# Reshaping a helical minibinder against an mRNA interferase

A lone tyrosine stands out at this site, set in a loop among methionines, leucines and small polar residues. It belongs to the target, an mRNA interferase from a Gammaproteobacteria bacterium, and the binder facing it is a helical protein of 75 residues. Every structure and binding outcome described here is computed, and none is measured.

Target sequence: MVENAISQQLDYGGIYLVRFDPAKGAEVGKQRPAIVLQSSSMLKAGVPTVLVCPLTSQMRPELEIIRVEIPSRDSLAQCSYAMVEHIRSISVRRITHRKLAQISQTEHSQLRDKVLIVMGFDV

Starting binder sequence: SRRLERRFLRLARRFSRRFYGLSPENAERVAESLRQLDFFLGFVLNARQVHGRRSPRAARLIRRIIRAFLEWRAS

Modelled complex:
């Protein structure tokens, strides 16, 4: 019920502040911006968990092949990098209501390509 | 092929209704969106993590959905 309302307010490709704690093992840290990668139809359906891709401001050149650069814009204050290898489903209760920014079509295409690379590594 | 497409969409609707508890209307909307590769990838990644790890039945249906998608796209 509360989760339904949260999901229905989220935008596919929207960047939101997400609380990832408590962290487990090699998981990403406490609170970070993240891209919502759940389709609009699933968001409108009010699903309680959604796929997100966390961002980091830390550039690591050796990981560029699986990173997508997201320049600062709107309320996203720092140039950031989408960590495709850390894509995960989270409870929508961890997602704030305030949208920081939106990925571009180019960034969306780059994310798709990087997801395909990471899925091949996981197989 | 329209036959392979219909099979893919049917499996996607079944998963959405059984494991996400979606209404028939929402399950249809979700299935239609999965024609797009980006949404398909997001769907299977979420389904595997949320349902596939906990249910052998969910895992099997996810594999069938992936196979049906690939067969449809190859046709």
């Amino acid at each position: 019920m509360v989760e339904n309302a949260i999901s229905q307010q989220l935008d596919y490709g929207g960047i939101y502040l997400v609380r990832f704690d408590p962290a487990k093992g090699a998981e990403v840290g406490k609170q970070r911006p993240a891209i919502v990668l759940q389709s609009s139809s699933m968001l409108k359906a009010g699903v309680p968990t959604v796929l997100v891709c966390p961002l980091t401001s830390q550039m690591r050149p050796e990981l560029e092949i699986i990173r997508v650069e997201i320049p600062s814009r709107d309320s996203l204050a720092q140039c950031s990098y989408a960590m495709v290898e850390h894509i995960r489903s989270i409870s929508v209760r961890r997602i704030t209501h305030r949208k920081l920014a939106q990925i571009s079509q180019t960034e969306h295409s780059q994310l798709r390509d990087k997801v395909l690379i990471v899925m091949g590594f996981d197989v | 092929s329209r036959r392979l497409e219909r099979r893919f969409l049917r499996l996607a609707r079944r998963f959405s209704r059984r494991f996400y508890g979606l209404s028939p209307e929402n399950a249809e909307r979700v299935a239609e969106s999965l024609r797009q590769l980006d949404f398909f990838l997001g769907f299977v990644l979420n389904a595997r993590q949320v349902h596939g790890r906990r249910s052998p039945r969910a895992a099997r249906l996810i594999r069938r959905i992936i196979r049906a998608f690939l067969e449809w796209r190859a046709s």

The binder's third helix supplies most of the starting interface, running from the target's helical residues His108, Arg112 and Met119, past the tyrosine, Tyr12, to strand residues Leu51 and Ser89. The first two binder helices and their connecting loop cover the target's Ser41, Met42 and Ala45. Each round mutates the working design, the best sequence up to that point, and is judged against it. All mutations are in the binder.

## The polar contacts at target Ser41 and Arg112

In round 1, p.Ser33Ala seems to diminish predicted affinity. Binder Ser33, in the second helix, starts with a hydrogen bond to target Ser41. Alanine keeps the small size but lacks the hydroxyl, and the variant cannot be placed on the target with confidence. The likely inference is that this small polar link helps hold the second helix in position. Ser33 stays.

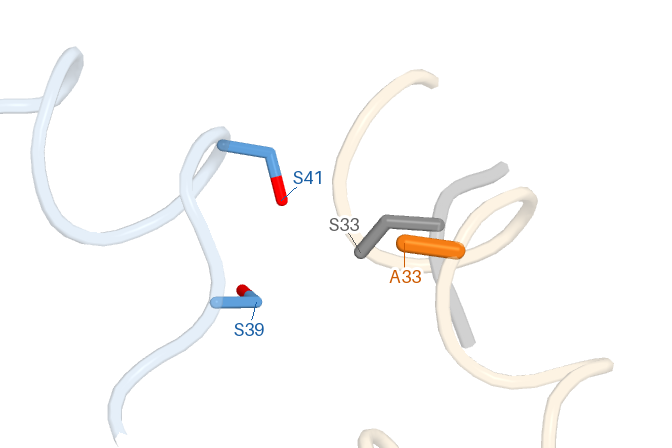
The p.Ser33Ala mutation near target Ser39 and Ser41, with the old side chain in gray, the new one in orange and target residues in blue. Only one of the repeated predictions is pictured each time, with dashes for its possible hydrogen bonds; the text goes by what most predictions agree on, which may be fewer bonds.

For the p.Ser33Tyr and p.Asp38Thr variant of round 2, the interface is predicted to bind worse. Tyrosine has a hydroxyl, but carries it much farther out than the serine that bonds to target Ser41. In the third helix, threonine removes the charge of Asp38, which forms a salt bridge with target Arg112 and a hydrogen bond with His108. No reliable binding arrangement emerges, and either change could be responsible. Both are dropped.

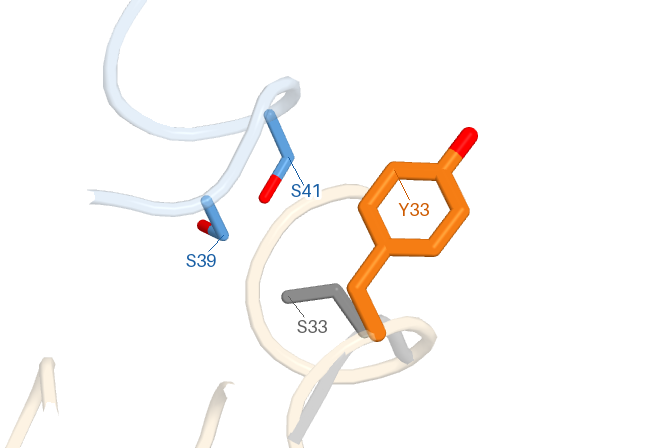
The p.Ser33Tyr mutation beside target Ser39 and Ser41, with the variant laid onto the earlier design's pose.

## The third helix across target Tyr12 and Met119

Versus the working design, the round 3 variant with p.Asp38Asn and p.Phe39Lys is predicted to be the weaker binder. Asparagine resembles Asp38 in shape but cannot make its salt bridge with target Arg112. Lysine replaces a ring that rests against target Tyr12 and Ser39 with a flexible, positive chain. The model finds no dependable placement, and the two effects cannot be separated. Neither is kept.

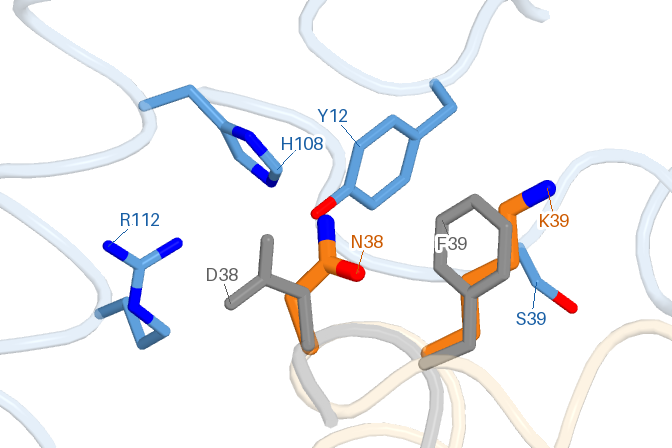
The p.Asp38Asn and p.Phe39Lys mutations, laid onto the earlier design's pose, with target Tyr12, Ser39, His108 and Arg112.

As for p.Phe39Leu in round 4, the binder ends up binding worse in the prediction. Leucine is still hydrophobic, yet the complex becomes too uncertain to assign contacts. Because this mutation stands alone, it suggests that the surface of target Tyr12 and Ser39 needs more than a greasy partner, and that the flat shape of phenylalanine matters. Phe39 stays.

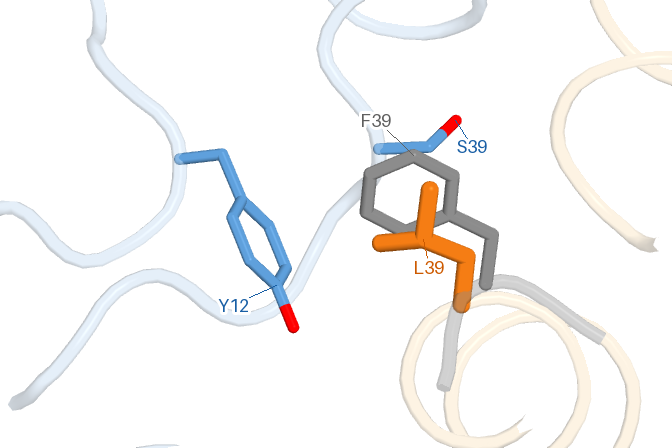
The p.Phe39Leu mutation next to target Tyr12 and Ser39.

Round 5 combines p.Leu41Trp and p.Phe43Leu, which probably impairs binding as modelled. Binder Leu41 nestles against the nonpolar target residues Val115, Leu116 and Met119, while binder Phe43 leans on target Met42. Tryptophan may be too bulky for the first spot, or leucine may cover too little of the second. With no trustworthy structure for the variant, both remain conjecture, and the working design is unchanged.

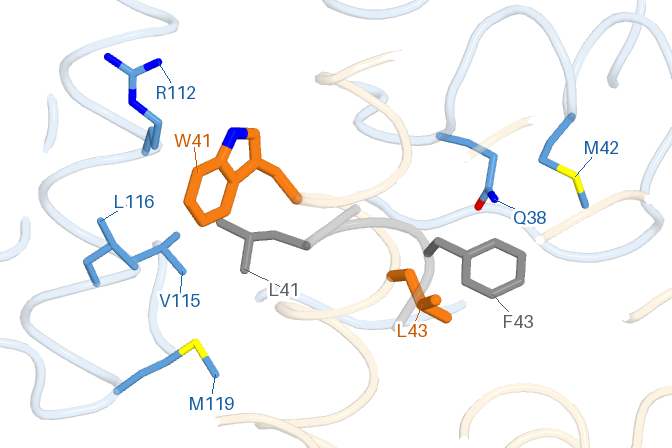
The p.Leu41Trp and p.Phe43Leu mutations among target Gln38, Met42, Arg112, Val115, Leu116 and Met119.

With p.Phe39Arg and p.Phe43Val installed in round 6, the design is expected to prove an inferior binder. The third helix gives up both the ring facing target Tyr12 and Ser39 and the ring facing Met42. A charged chain and a short branched one are plausibly poor substitutes for those broad nonpolar faces, and the binder's position is again unresolved. Both phenylalanines stay.

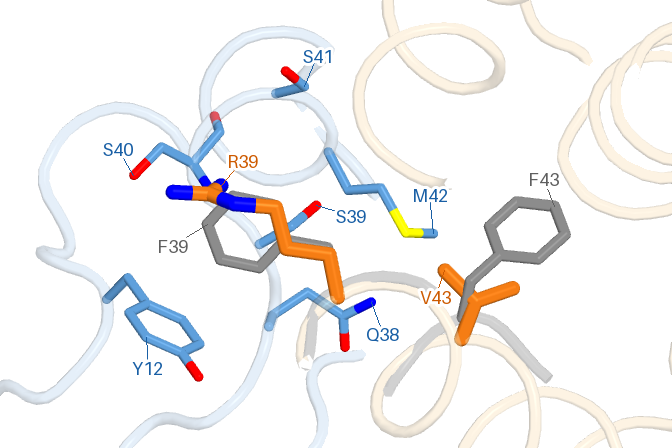
The p.Phe39Arg and p.Phe43Val mutations with target Tyr12, Gln38, Ser39, Ser40, Ser41 and Met42.

## The second helix at the rim

In round 7, p.Arg29Thr seems to enhance predicted affinity. Position 29 of the second helix only grazes target Ser41, whether it holds arginine or threonine, so the local contact does not explain the gain. The differences lie elsewhere: binder Tyr20 reaches target Val47, binder Asn46 gains a hydrogen bond to the backbone of target Thr49, and binder Asp38 lets go of target His108. Removing a long, charged side chain may allow the binder to settle differently. Thr29 enters the working design.

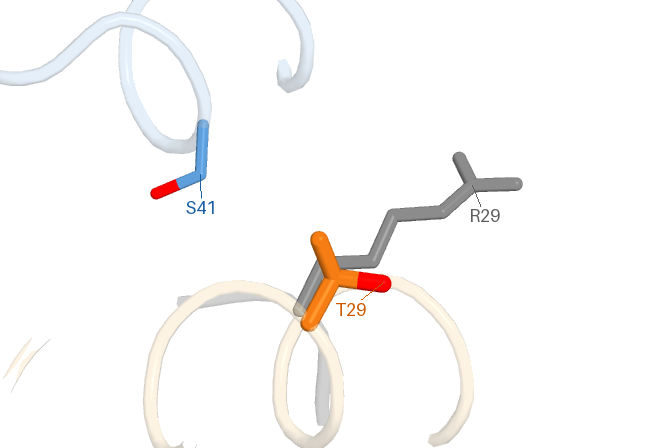
The p.Arg29Thr mutation near target Ser41.

## Around target Gln38, Thr49 and Leu51

For the p.Glu25Ala and p.Asn46His variant of round 8, the interface is predicted to bind far worse. Glu25, in the second helix, has no lasting contact with the target. Asn46, in the third, hydrogen-bonds to target Gln38, Thr49 and Ser89, and a larger, rigid histidine may not reproduce the geometry of its amide. The variant has no credible placement. Suspicion falls on position 46, though this pair cannot prove it, and both mutations are discarded.

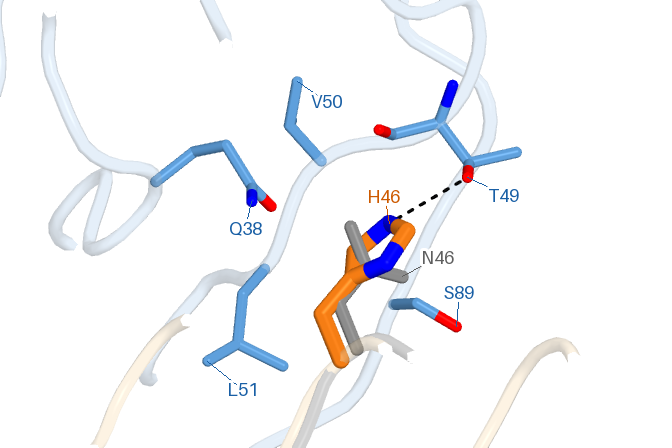
The p.Asn46His mutation facing target Gln38, Thr49, Val50, Leu51 and Ser89.

Versus the working design, the round 9 variant with p.Phe39Arg and p.Asn46His is predicted to be much the weaker binder. It disturbs both the ring against target Tyr12 and Ser39 and the hydrogen bonds around target Thr49, and the model cannot settle on a complex. Each mutation has already appeared in an unfavorable pair, so the blame cannot be divided. Neither is carried forward.

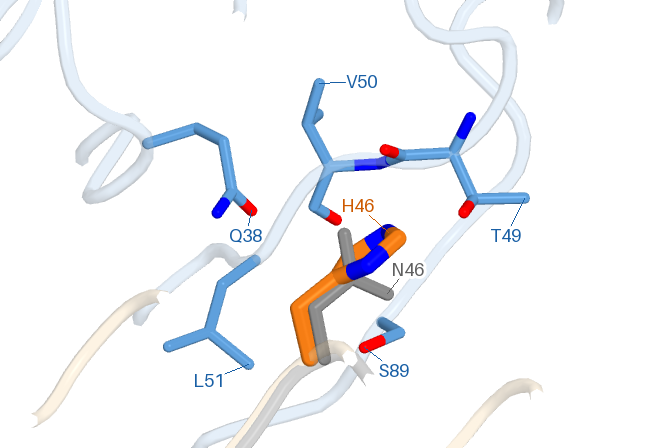
The p.Asn46His mutation, laid onto the earlier design's pose, with target Gln38, Thr49, Val50, Leu51 and Ser89.

As for p.Gly42Tyr with p.Asn46His in round 10, the binder ends up binding far better in the prediction. Gly42, in the third helix, offers only a backbone hydrogen bond to target Gln38. Tyrosine instead lays a ring against target Tyr12, Leu37 and Leu51. One turn along, His46 gives up the asparagine's hydrogen bonds to Gln38 and Ser89, keeps those to Thr49, and fits against Gln38, Thr49, Val50 and Leu51. Binder Gln49 gains a hydrogen bond to target Ser89, while binder Tyr20 leaves target Val47.

The two new rings share target Leu51. One reading is that tyrosine fills space left empty by glycine and seats the helix so that histidine fits, which would reconcile this result with rounds 8 and 9. Neither mutation is tested alone, so the credit belongs to the pair, and both join the working design.

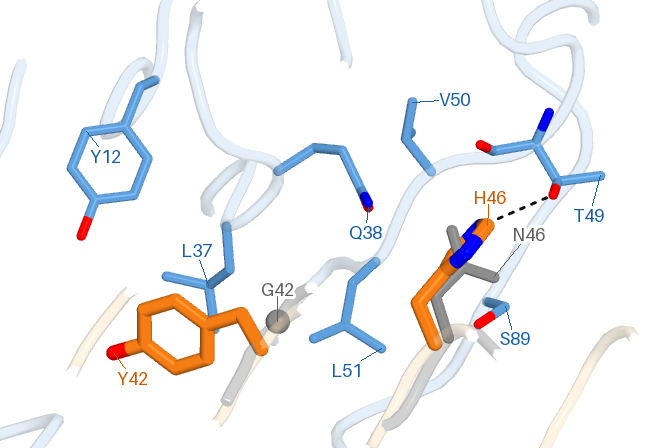
The p.Asn46His and p.Gly42Tyr mutations with target Tyr12, Leu37, Gln38, Thr49, Val50, Leu51 and Ser89.

## The flanks and the aromatic center

Round 11 tests p.Glu25Ala alone, which probably makes no difference to predicted binding. Neither glutamate nor alanine at this second-helix position keeps a steady hold on the target, so the charge appears dispensable. This supports the idea that histidine without Tyr42 causes the trouble in round 8, although the background has since changed. Glu25 stays.

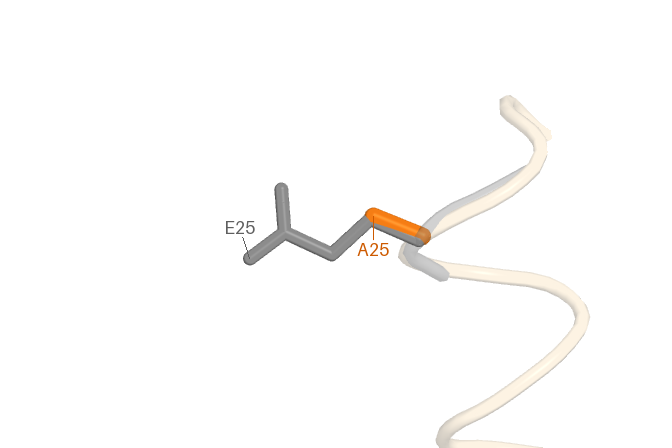
The p.Glu25Ala mutation, with no target residue close enough to be drawn.

With p.Leu22Lys and p.Val44Arg installed in round 12, the design is expected to prove a far inferior binder. Leu22, in the loop after the first helix, covers target Ala45, and Val44, in the third helix, brushes target Met119. Both mutations bring long, positive side chains to nonpolar neighbors, where burying a charge would be costly. That explanation is tentative, since the variant has no well-defined position on the target. Both are dropped.

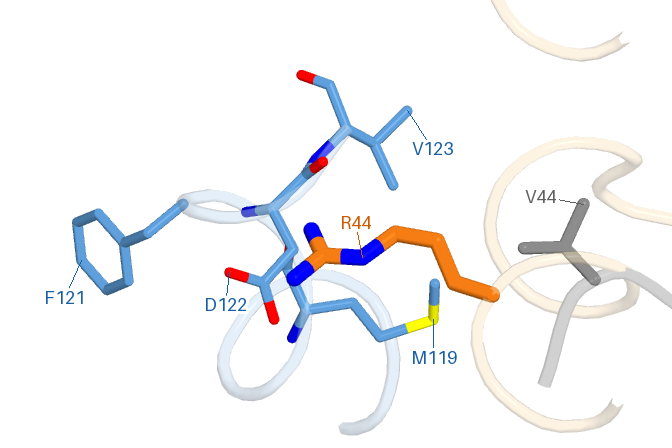
The p.Val44Arg mutation, laid onto the earlier design's pose, near target Met119, Phe121, Asp122 and Val123.

In round 13, p.Phe39His with p.Tyr42His seems to diminish predicted affinity sharply. His39 still meets target Tyr12 and Ser39. His42 retains the tyrosine's partners and adds hydrogen bonds to target Tyr12 and the backbone of target Leu37. Binder Asp38 also bonds to Tyr12, but loses its salt bridge with target Arg112. The new hydrogen bonds apparently do not pay for smaller, more polar rings and a broken ion pair. Phe39 and Tyr42 stay.

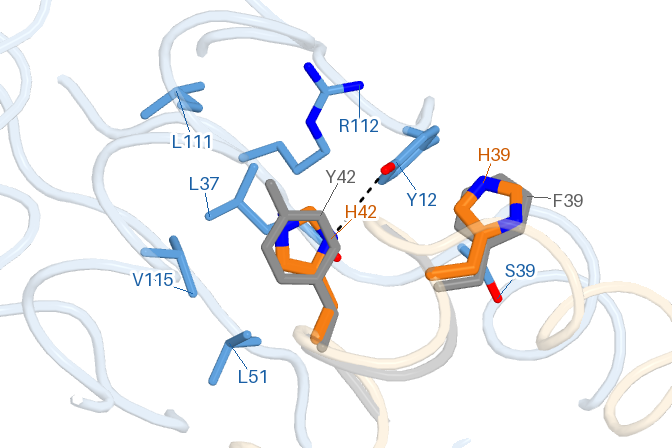
The p.Tyr42His and p.Phe39His mutations with target Tyr12, Leu37, Ser39, Leu51, Leu111, Arg112 and Val115.

For the p.His51Phe and p.Arg64Glu variant of round 14, the interface is predicted to bind better. Binder positions 51, in the third helix, and 64, in the fourth, have no persistent target contact before or after. The only addition is between binder Leu22 and target Met1. An effect on the binder's own fold or overall charge is possible, but the contacts do not explain the gain or single out either mutation. Both are carried forward.

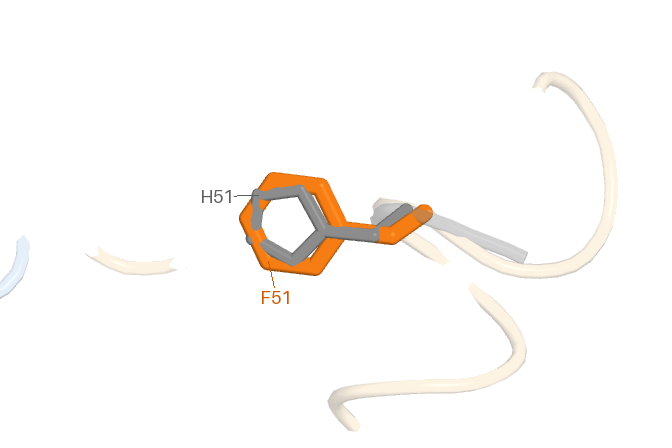
The p.His51Phe mutation, with no target residue near enough to be drawn.

Versus the working design, the round 15 variant with p.Leu22Val and p.Phe39Trp is predicted to be the weaker binder by a wide margin. Leucine in the binder's loop reaches target Met1 and Ala45, whereas the shorter valine only skims Ala45. Trp39 remains against target Tyr12 and Ser39 and adds a hydrogen bond to Tyr12. Lost coverage at the loop, extra bulk at position 39, or both may outweigh that bond. Neither mutation is kept.

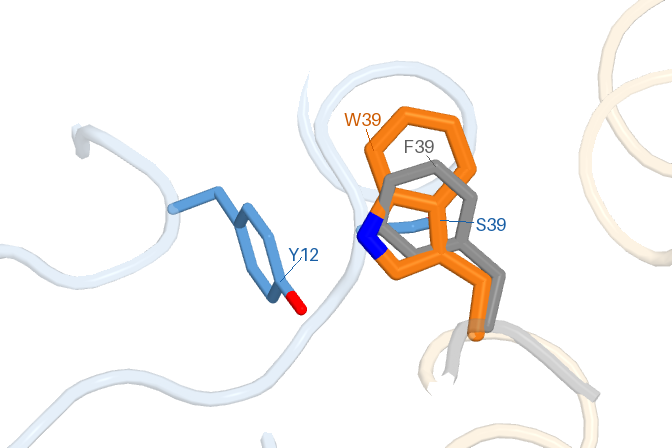
The p.Phe39Trp mutation beside target Tyr12 and Ser39.

As for p.Asn26Asp with p.His46Tyr in round 16, the binder ends up binding far worse in the prediction. Asp26, in the second helix, touches target Ala45 as asparagine does, but brings a charge to that nonpolar spot. Tyr46 keeps the histidine's contacts and extends to target Met42 and Ser89. Meanwhile binder Phe43 loses target Met42, Leu22 loses Met1, and Gln49 loses a hydrogen bond to Ser89. The larger ring may displace its neighbors, though the aspartate could also contribute. Asn26 and His46 stay.

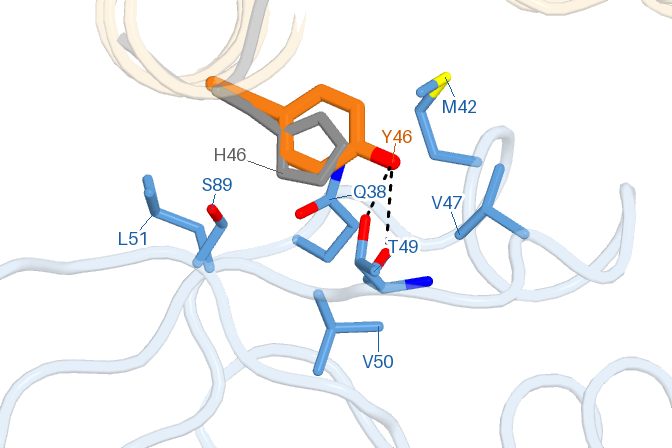
The p.His46Tyr mutation among target Gln38, Met42, Val47, Thr49, Val50, Leu51 and Ser89.

Round 17 isolates p.Phe39Trp, which probably impairs binding as modelled. Tryptophan again lies against target Tyr12 and Ser39 and hydrogen-bonds to Tyr12, so the contacts alone do not account for the loss. Together with the leucine result, it suggests a position tuned to the size and shape of phenylalanine. The decline is smaller than in round 15, implying that p.Leu22Val carries its own cost there. Phe39 stays.

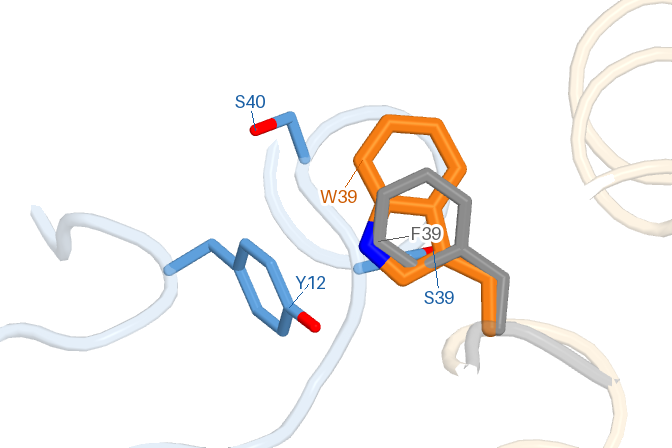
The p.Phe39Trp mutation with target Tyr12, Ser39 and Ser40.

## The edge at target Ser89

With p.Val50Ala installed in round 18, the design is expected to prove an inferior binder. Binder Val50, late in the third helix, lightly touches target Thr49 and Ser89, while alanine just reaches Thr49. Binder His46 gains a hydrogen bond to target Ser89, but Gln49 loses one, and Leu22 parts from target Met1. Valine may act as a support that keeps its neighbors aligned. It stays.

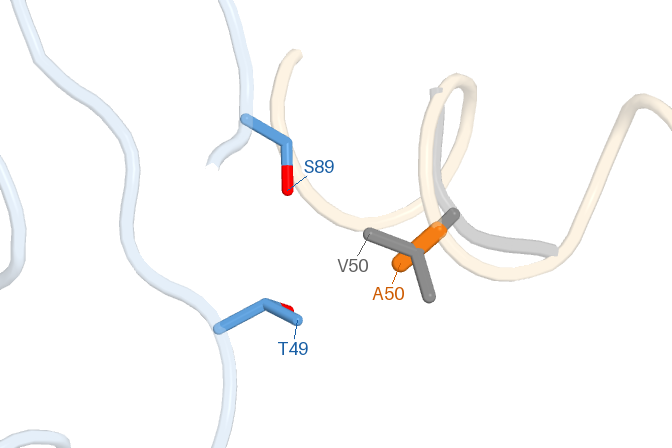
The p.Val50Ala mutation near target Thr49 and Ser89.

## What this target wants from a binder

The best design overall comes from round 14 and carries p.Arg29Thr, p.Gly42Tyr, p.Asn46His, p.His51Phe and p.Arg64Glu. Its interface is modelled with confidence, and it is predicted to bind far better than the starting design.

Final binder sequence: SRRLERRFLRLARRFSRRFYGLSPENAETVAESLRQLDFFLYFVLHARQVFGRRSPRAARLIREIIRAFLEWRAS

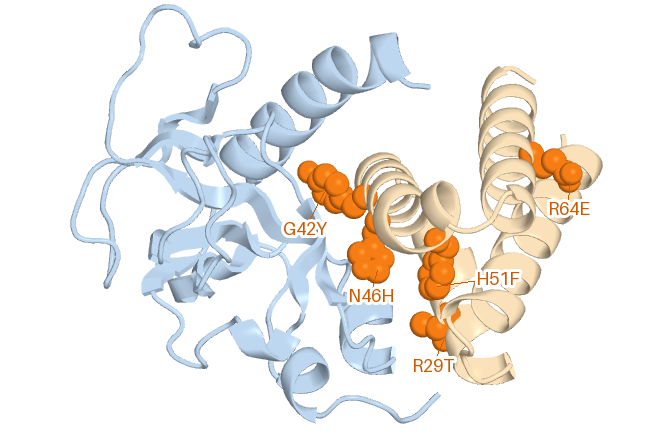
The whole final complex, with the target in pale blue, the binder in pale orange and side chains that differ from the start as orange spheres.

The predictions favor a third helix with well-matched rings at its center: Phe39 against target Tyr12 and Ser39, Tyr42 over target Tyr12, Leu37 and Leu51, and, paired with that tyrosine, His46 bonding to target Thr49. Nonpolar binder side chains surround them, with Leu41 and Leu45 toward target Met119, Phe43 on Met42, Leu22 on Met1 and Ala45, and Val50 at the strand edge. The favored design also keeps polar anchors, with binder Ser33 at target Ser41, an acidic Asp38 at Arg112 and Gln49 at Ser89. Only some of these positions are tested individually.

At the rim, the predictions prefer threonine to arginine at binder position 29, and they favor Phe51 with Glu64 for reasons the contacts leave open. They weigh against replacing Phe39, trimming Ser33 or Val50, and introducing His46 without Tyr42. Less certainly, since these changes come in pairs, they discourage new charges beside nonpolar target patches and bulkier residues at binder positions 41 and 46. An added hydrogen bond is not enough to improve predicted binding here when it comes with a poorer fit.